Student: How does a binder cover a site that mixes greasy side chains, charged groups and a strand edge needing hydrogen bonds? The target is an NAD(P)H-binding protein from Rothia: MNIVVVGASGYAGRHIVEQAHRRGHRVRAVVRDKARAESAGAWGAPSLTNMVDEWAVGDVTDRSWAAGVCEGADAVISALGVTRQKADPWDIDYRANLNFLESARAHNVTRFCYVNAHTC

The starting minibinder has 72 residues: MKSSEEKSKEMDKKMEEKAKELGEPVQNLPNYEVDELTPEESLKSVIKEMLSLIEEGKLKYGSVKIPPPPKQ

Here is the predicted structure of the unmutated complex.
Amino acid sequence: MNIVVVGASGYAGRHIVEQAHRRGHRVRAVVRDKARAESAGAWGAPSLTNMVDEWAVGDVTDRSWAAGVCEGADAVISALGVTRQKADPWDIDYRANLNFLESARAHNVTRFCYVNAHTC
Amino acid sequence: MKSSEEKSKEMDKKMEEKAKELGEPVQNLPNYEVDELTPEESLKSVIKEMLSLIEEGKLKYGSVKIPPPPKQ
Repeated sequence: MNIVVVGASGYAGRHIVEQAHRRGHRVRAVVRDKARAESAGAWGAPSLTNMVDEWAVGDVTDRSWAAGVCEGADAVISALGVTRQKADPWDIDYRANLNFLESARAHNVTRFCYVNAHTC
Repeated sequence: MKSSEEKSKEMDKKMEEKAKELGEPVQNLPNYEVDELTPEESLKSVIKEMLSLIEEGKLKYGSVKIPPPPKQ
């Protein structure tokens, strides 16, 4: 499958990319900073070097840019806002998630999953 | 200031509301319960389950809950 992973350079996103890659999927990684994504992440999260087939580097809050990102994808997985220590406002994470939900729908992507915090 | 739990619940509510406006059916995946696993092992197990559901075509629109990262 062609899988778009949003928030790919975050803790959860890095593990999602790694597992999708090892399962034989093509990964389109959505990141703000490719160099950071190709470095090791926090808490032992893997570097994305050699795990990504397509890079979408940009500002996830830019609706015009996000609108084209999901073209040709079979599924979208968003890990935005999960486990961030950075003080991103909640509404920025929500707006970014909406941008990619709208992008997925516009490109007839029928499989959309967003990752959320466990409350156990 | 909101707790992580309150942010999680608010995100689910808002995403469900938006999906309804767009005419998409909403499916919430089952909560994954952490058992004897470390946070990293639990995360990897949830991702494996999520990817399996996506591959089988059993997921259209939904959310997956993961444990928080290890504390520093």

Tutor: It has to bury the nonpolar surface while giving polar groups partners to replace water. All structures and binding effects here are computed predictions, not laboratory measurements.

Student: Tell me what the binder mutations Glu10→Leu + Leu22→Phe + Leu59→Val do to affinity.

Tutor: They raise predicted affinity, making this the current lead. Leu10, in the first helix, meets target Trp90 as glutamate did, and plausibly suits that ring better. Phe22 stays against target Leu101 and Arg105, while Val59 eases off target Cys113. No mutation earns the credit alone.

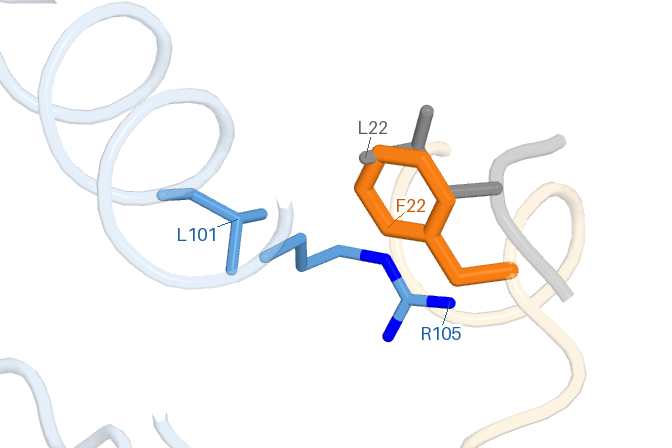
Leu22→Phe beside target Leu101 and Arg105, with the old side chain gray, the new orange and target residues blue. Only one of the repeated predictions is pictured each time, with dashes for its possible hydrogen bonds; the text follows the consensus of the predictions, so the two can differ.

Student: How does binding shift, if at all, with Glu5→Gly + Glu24→Asp + Pro69→Ile?

Tutor: It shifts downward in the prediction, so the lead stands. Asp24 gains a salt bridge to target Arg105, but Ile69, in the tail, trades target Trp43 for Val82. Glycine may also destabilize the first helix.

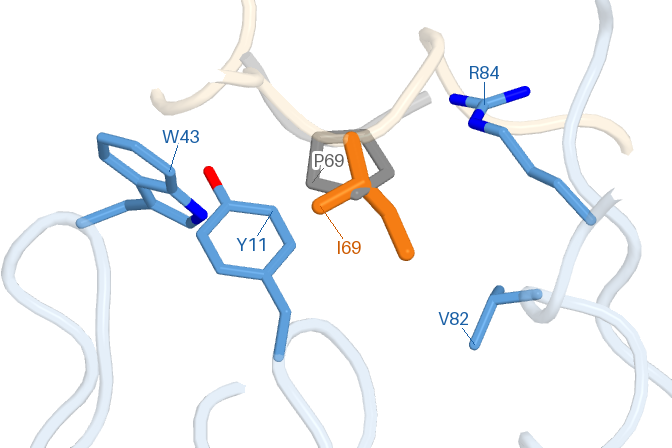
Pro69→Ile with target Tyr11, Trp43, Val82 and Arg84.

Student: Might Phe22→Leu + Leu43→Met + Ser63→Lys be expected to bind more poorly?

Tutor: No; it is expected to bind better, and becomes the current lead. Met43, in the second helix, keeps leucine's target neighbors Tyr11, Ala12 and His15, perhaps fitting them more flexibly. Leu22 keeps phenylalanine's partners, and Lys63 rests on target Tyr114 without serine's hydrogen bond. These contacts don't clearly explain the gain.

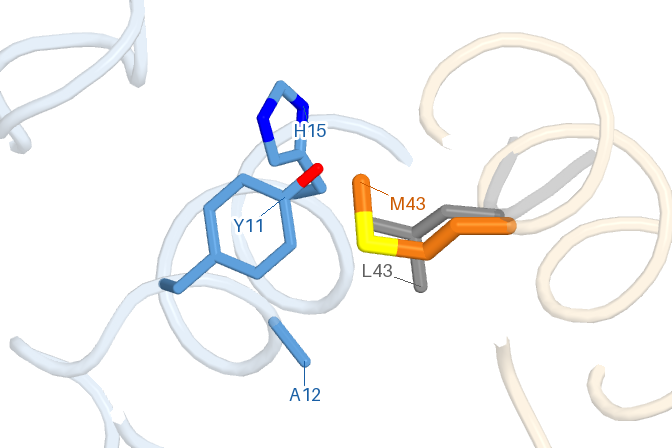
Leu43→Met with target Tyr11, Ala12 and His15.

Student: Would one anticipate Lys48→Ser binding less well than the current lead?

Tutor: No, comparable binding is predicted, and lysine stays. Serine gives up packing against target Gln19 but adds hydrogen bonds to it and to target Arg23, possibly an even trade.

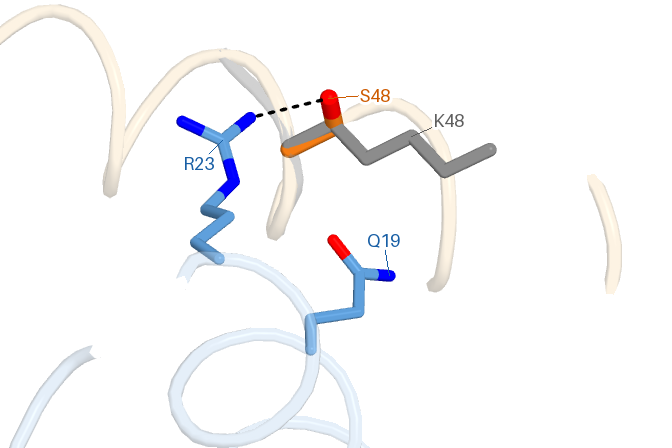
Lys48→Ser with target Gln19 and Arg23.

Student: Is binding worse or better with Ser8→Leu + Leu10→Glu + Met43→Leu?

Tutor: Worse, by prediction. Binder Ser8 hydrogen-bonds to target Asn116 and the Ala117 backbone; leucine, lacking a hydroxyl, lies against target Trp90 instead. Glu10 finds no lasting partner, while Leu43 keeps methionine's neighbors.

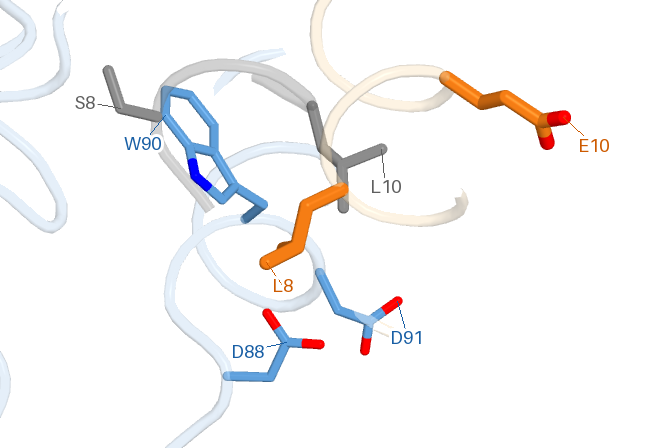
Ser8→Leu + Leu10→Glu near target Asp88, Trp90 and Asp91, with the old binder overlaid on the new pose.

Student: Is Asp12→Asn something I'd regret ordering, binding-wise?

Tutor: Probably; predicted binding gets worse. From the first helix, Asp12 hydrogen-bonds to target Tyr114 and Asn116, whereas asparagine holds only Asn116. The side chains are nearly the same size, which suggests that the carboxylate matters, probably as a better acceptor for the tyrosine hydroxyl.

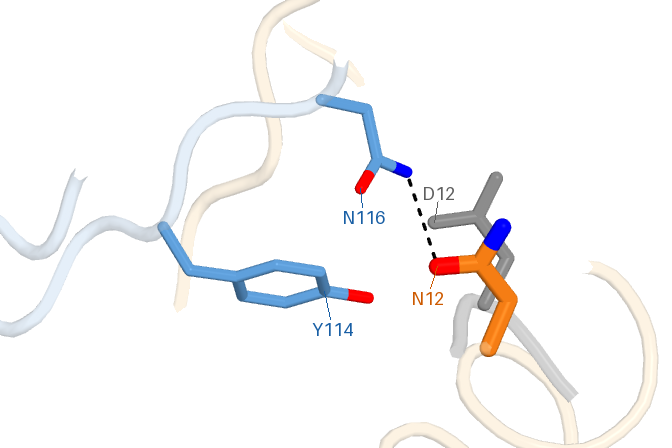
Asp12→Asn with target Tyr114 and Asn116.

Student: Tell me what Lys44→Arg does to affinity.

Tutor: It leaves predicted affinity about unchanged, and isn't kept. Lysine only grazes target His15, while arginine forms a salt bridge with target Glu18. Water competes for such charges, which may cancel the benefit.

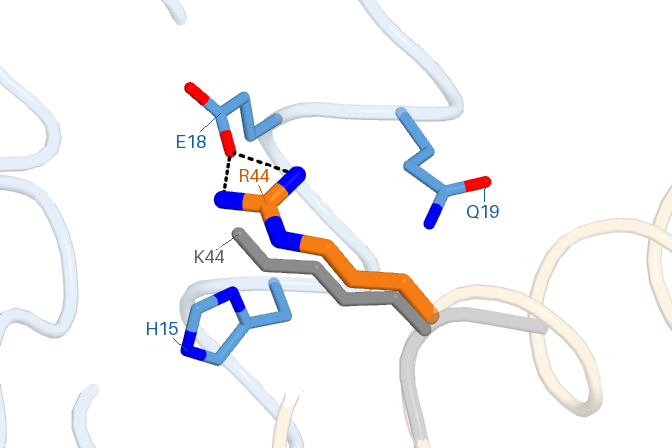
Lys44→Arg with target His15, Glu18 and Gln19.

Student: Could you tell me how binding shifts with Leu22→Glu + Val59→Gln + Lys65→Asn?

Tutor: It shifts sharply downward in the prediction. Glu22 loses leucine's contacts with target Leu101 and Arg105, despite the arginine's opposite charge, so nonpolar contact may be what counts there. Asn65 keeps target His118 but loses Asn116, and position 59 remains peripheral.

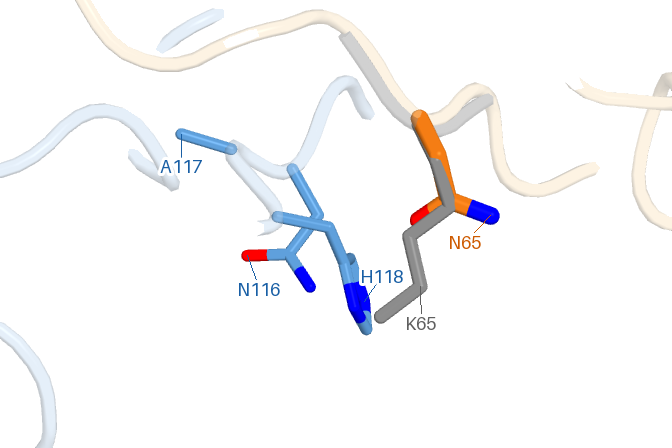
Lys65→Asn with target Asn116, Ala117 and His118.

Student: Might Asp12→Ser + Lys18→Trp + Leu51→Tyr be expected to bind more poorly?

Tutor: Yes, poorer binding is expected. Trp18 moves from target Leu98 to Leu101, Glu102 and Arg105, and Tyr51 reaches beyond target Gln19 and Arg23 to residues including Ile3, Ile16 and Ile77. But Ser12 disengages and binder Ser8 loses its hydrogen bonds. The wider packing apparently cannot compensate.

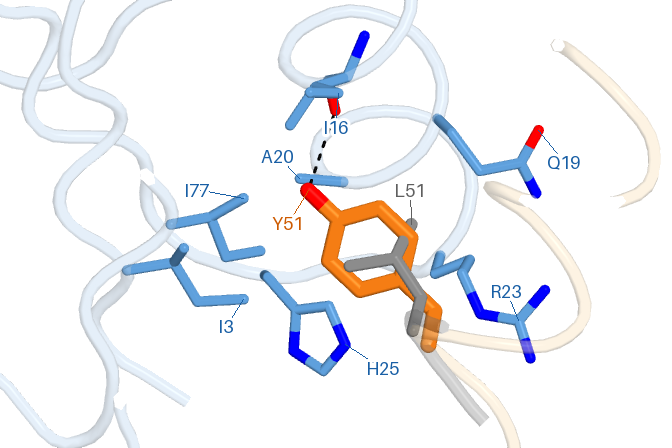
Leu51→Tyr with target Ile3, Ile16, Gln19, Arg23 and Ile77.

Student: Would Ser8→Leu + Leu10→Glu + Lys48→Ser be predicted to bind less well than the current lead?

Tutor: Yes, weaker binding is predicted. Leu8 again forfeits the hydrogen bonds to target Asn116 and Ala117, and Glu10 leaves target Trp90. Since Lys48→Ser alone is about neutral, suspicion falls on the other two mutations, though no round separates them.

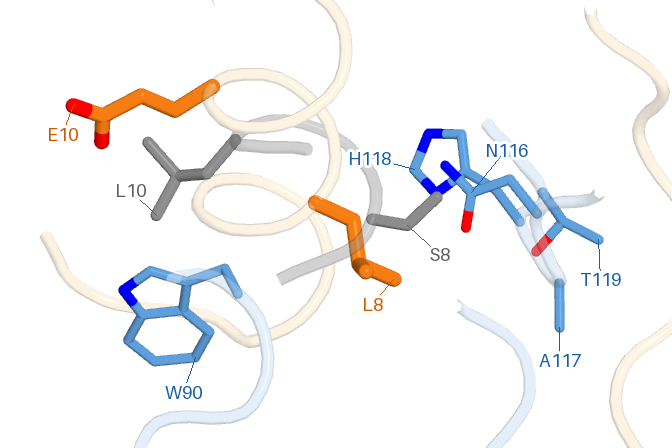
Ser8→Leu + Leu10→Glu with target Trp90, Asn116, Ala117 and His118.

Student: Is binding worse or better with Asp12→Ala?

Tutor: Worse, as modelled. A methyl group cannot hydrogen-bond to target Tyr114 or Asn116, and binder Ser8 also loses a backbone hydrogen bond with that asparagine. Aspartate may therefore steady its neighbor as well as binding directly.

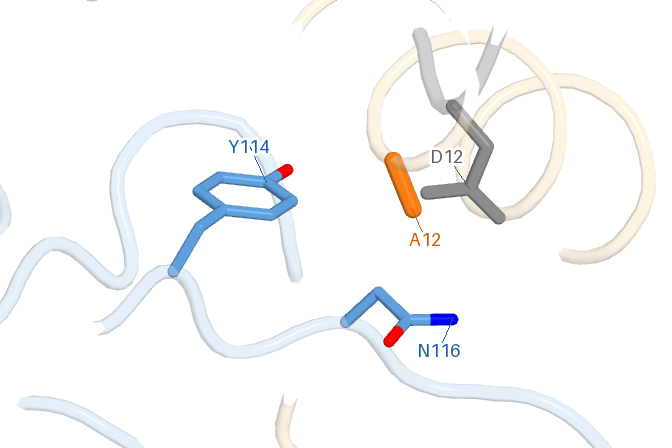
Asp12→Ala with target Tyr114 and Asn116.

Student: Would I regret ordering Ile47→Phe + Glu55→Thr + Pro67→Asn?

Tutor: Probably; computed binding gets worse. In the second helix, Thr55 loses glutamate's salt bridge to target Arg23 and hydrogen bond to target His25. Phe47 keeps target His15 and Ile16 but exchanges Gln19 for Ala12. Either could be costly, while position 67 hardly meets the target before or after.

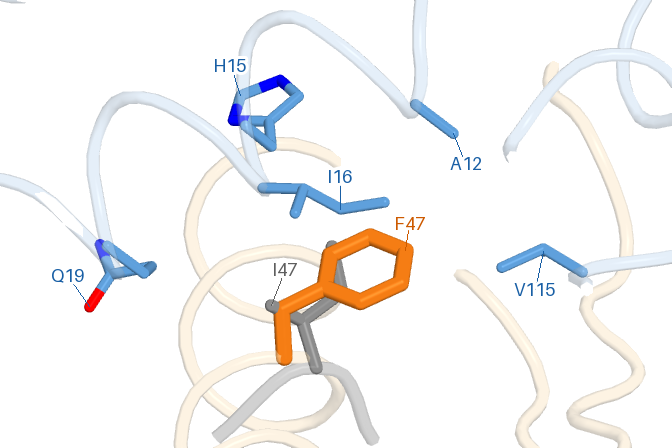
Ile47→Phe with target Ala12, His15, Ile16 and Gln19.

Student: Tell me what Pro68→Leu does to affinity.

Tutor: It raises predicted affinity, and this becomes the current lead. Proline only brushes target Ala117 and His118, whereas leucine settles against target Thr83, Arg84 and Ala117. The mutation is isolated, so it earns the credit; its longer side chain probably lets the tail cover surface that proline cannot reach.

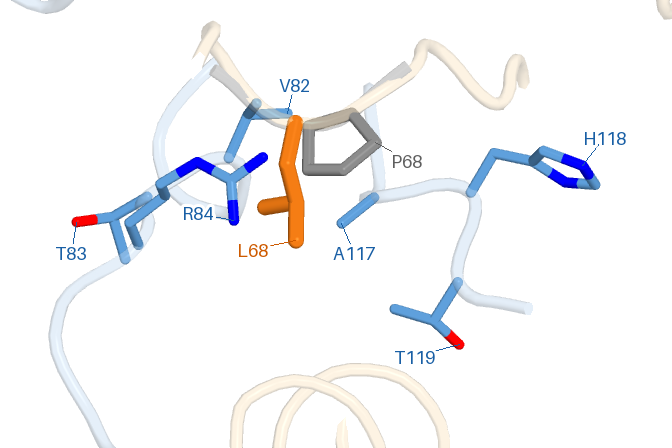
Pro68→Leu with target Thr83, Arg84, Ala117 and His118.

Student: How does binding shift, if at all, with Met15→Ile + Leu68→Ile + Pro70→Ala?

Tutor: It shifts far downward in the prediction. Ile15 loses target Leu98 and Phe112 while gaining Tyr94, and Ala70 nearly lets go of target Trp43. Ile68 leaves target Thr83, though it adds contacts including a backbone hydrogen bond with target His118. Isoleucine's early branch may fit poorly where methionine lies, but the causes are entangled.

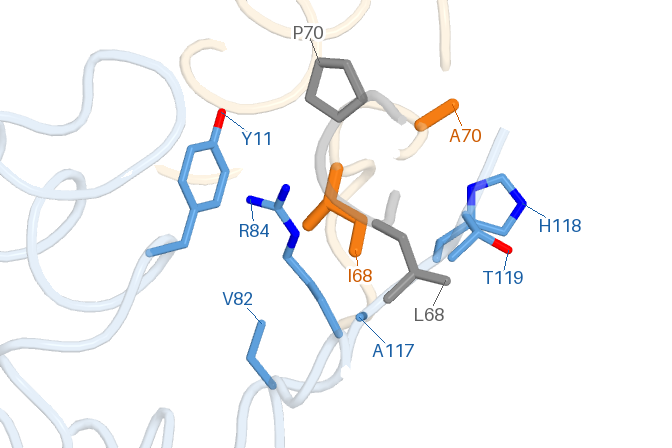
Leu68→Ile + Pro70→Ala near target Tyr11, Arg84, Ala117 and His118, with the old binder overlaid on the new pose.

Student: Might Lys2→Met + Glu5→Asn + Met11→Asp be expected to bind more poorly?

Tutor: Yes, much poorer binding is expected. Binder Met11 nestles among target Asp93, Tyr94, Asn97, Tyr114 and Asn116. Aspartate abandons that packing and puts a negative charge beside target Asp93. This is the likeliest cause, since positions 2 and 5 scarcely engage the target.

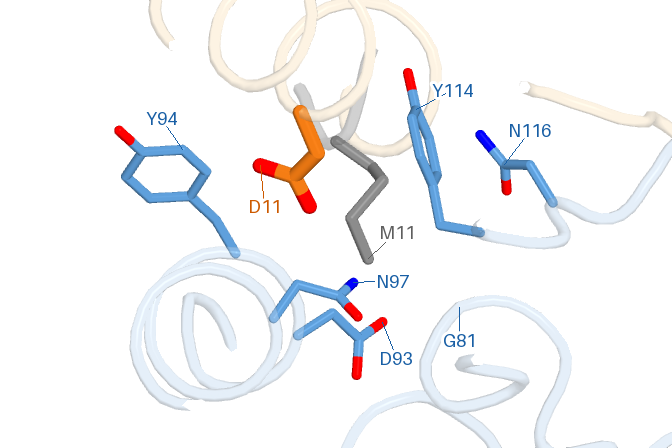
Met11→Asp with target Asp93, Tyr94, Asn97, Tyr114 and Asn116.

Student: Would one anticipate Met43→Leu + Val59→Leu + Lys63→Ala binding less well than the current lead?

Tutor: Yes, weaker binding is predicted. The local contacts don't say why: Leu43 keeps the same neighbors, Ala63 still meets target Tyr114, and Leu59 sits more firmly on target Cys113. Elsewhere, binder Leu10 loses target Tyr94, hinting at a shifted first helix.

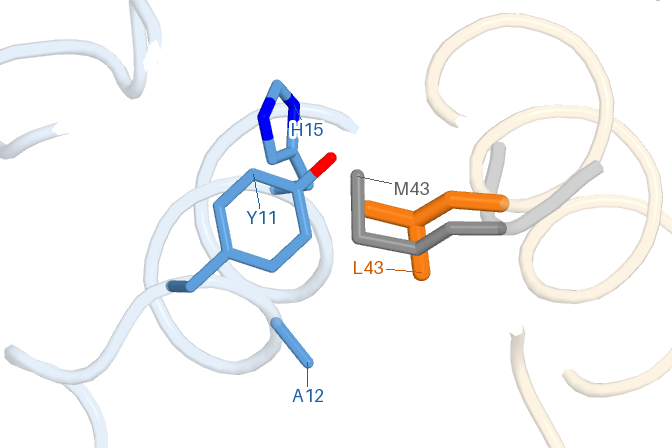
Met43→Leu with target Tyr11, Ala12 and His15.

Student: Is binding worse or better with Asp12→Glu + Ile66→Leu + Lys71→Pro?

Tutor: Worse, by prediction. Glu12 keeps the charge but loses the hydrogen bonds to target Tyr114 and Asn116, suggesting that length matters too. In the binder's strand, Leu66 preserves backbone pairing but loses target Val82. Pro71 removes a like charge near target Arg84, without rescuing the combination.

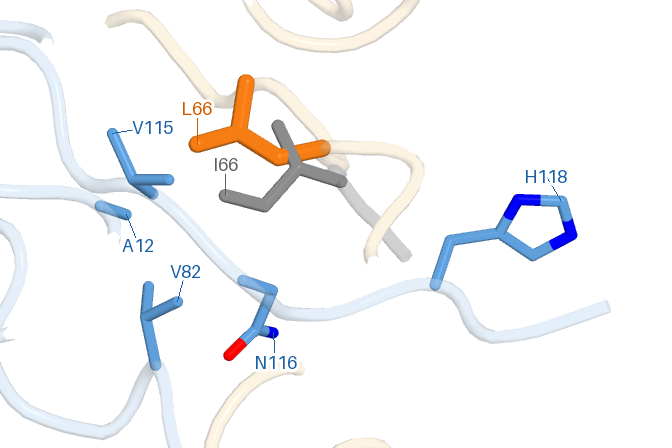
Ile66→Leu with target Val82, Val115, Asn116 and His118.

Student: Is Met15→Tyr + Ile66→Phe + Pro69→His something I'd regret ordering?

Tutor: Probably; predicted binding gets far worse. Tyr15 keeps target Phe112 and Tyr114 but loses Asn97 and Leu98. Phe66 swaps target Val82 for Ala12, and His69 loses target Arg84. Flat, rigid rings may be unable to follow the contours that the original side chains fit.

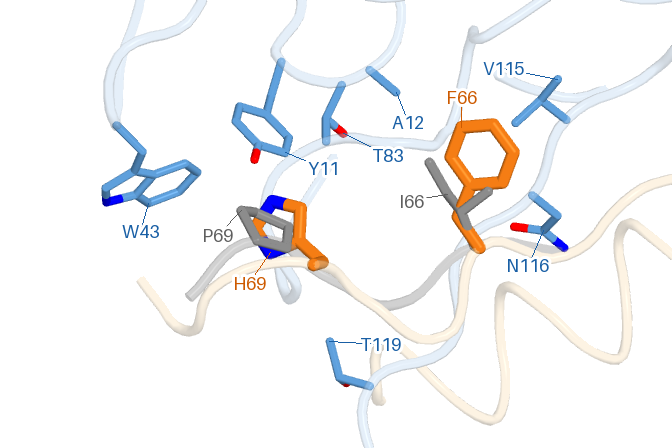
Ile66→Phe + Pro69→His with target Tyr11, Ala12, Trp43 and Val115.

Student: Tell me what Lys2→Phe + Leu29→Met + Ile54→Trp does to affinity.

Tutor: It lowers predicted affinity greatly. Yet Phe2 picks up target Trp90, Met29 closes on target Cys113, and Trp54 spreads beyond target Ile77 to residues including Met1, Ala75 and Phe112. Meanwhile, binder Met11 loses target Asn97 and Asn116. The added bulk may disturb the fit elsewhere.

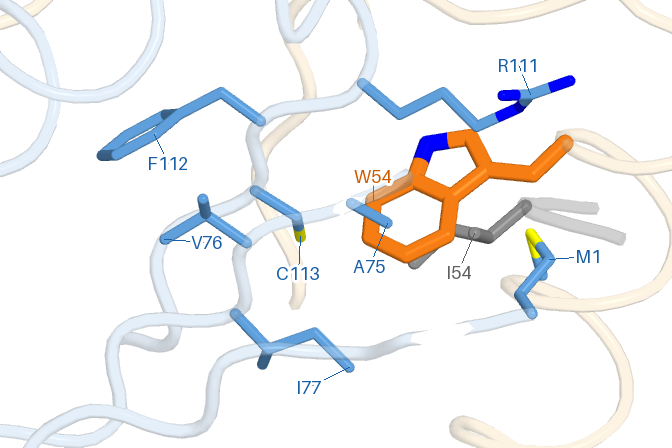
Ile54→Trp with target Met1, Ala75, Ile77, Phe112 and Cys113.

Student: Which design comes out best overall?

Tutor: The lead from the Pro68→Leu round, which also carries Glu10→Leu + Leu43→Met + Leu59→Val + Ser63→Lys. It is predicted to bind far better than the start, with a confidently modelled interface: MKSSEEKSKLMDKKMEEKAKELGEPVQNLPNYEVDELTPEESMKSVIKEMLSLIEEGKVKYGKVKIPLPPKQ

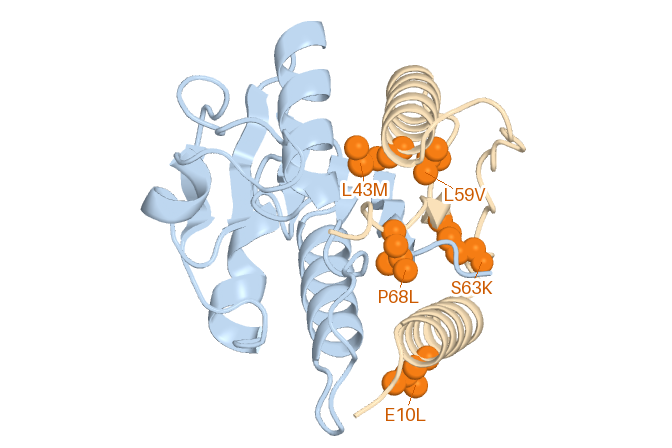
The final complex, with the target pale blue, the binder pale orange and side chains that differ from the start as orange spheres.

Student: What does this target want from a binder?

Tutor: The predictions favor two helices and a strand, with the backbone of binder residues 60 to 66 pairing along target Phe112 to His118. In the binder's first helix, they favor Asp12 for its hydrogen bonds to target Tyr114 and Asn116. Combined mutations also point to a small hydroxyl at 8, flexible methionines at 11 and 15, and nonpolar side chains at 10 and 22.

In the favored second helix, Met43, Ile47, Met50, Leu51 and Ile54 form a nonpolar face, Glu55 pairs with target Arg23, and positions 44 and 48 tolerate the polar swaps tried. Toward the binder's end, Leu68 has the clearest support, with Ile66 against target Val82 and prolines 69 and 70 against target Tyr11 and Trp43.

The predictions argue against replacing Asp12 and, less directly, against acids at binder positions 10, 11 and 22 or large rings at 15, 47, 51, 54 and 66. They favor added packing that leaves the existing hydrogen bonds and fit intact.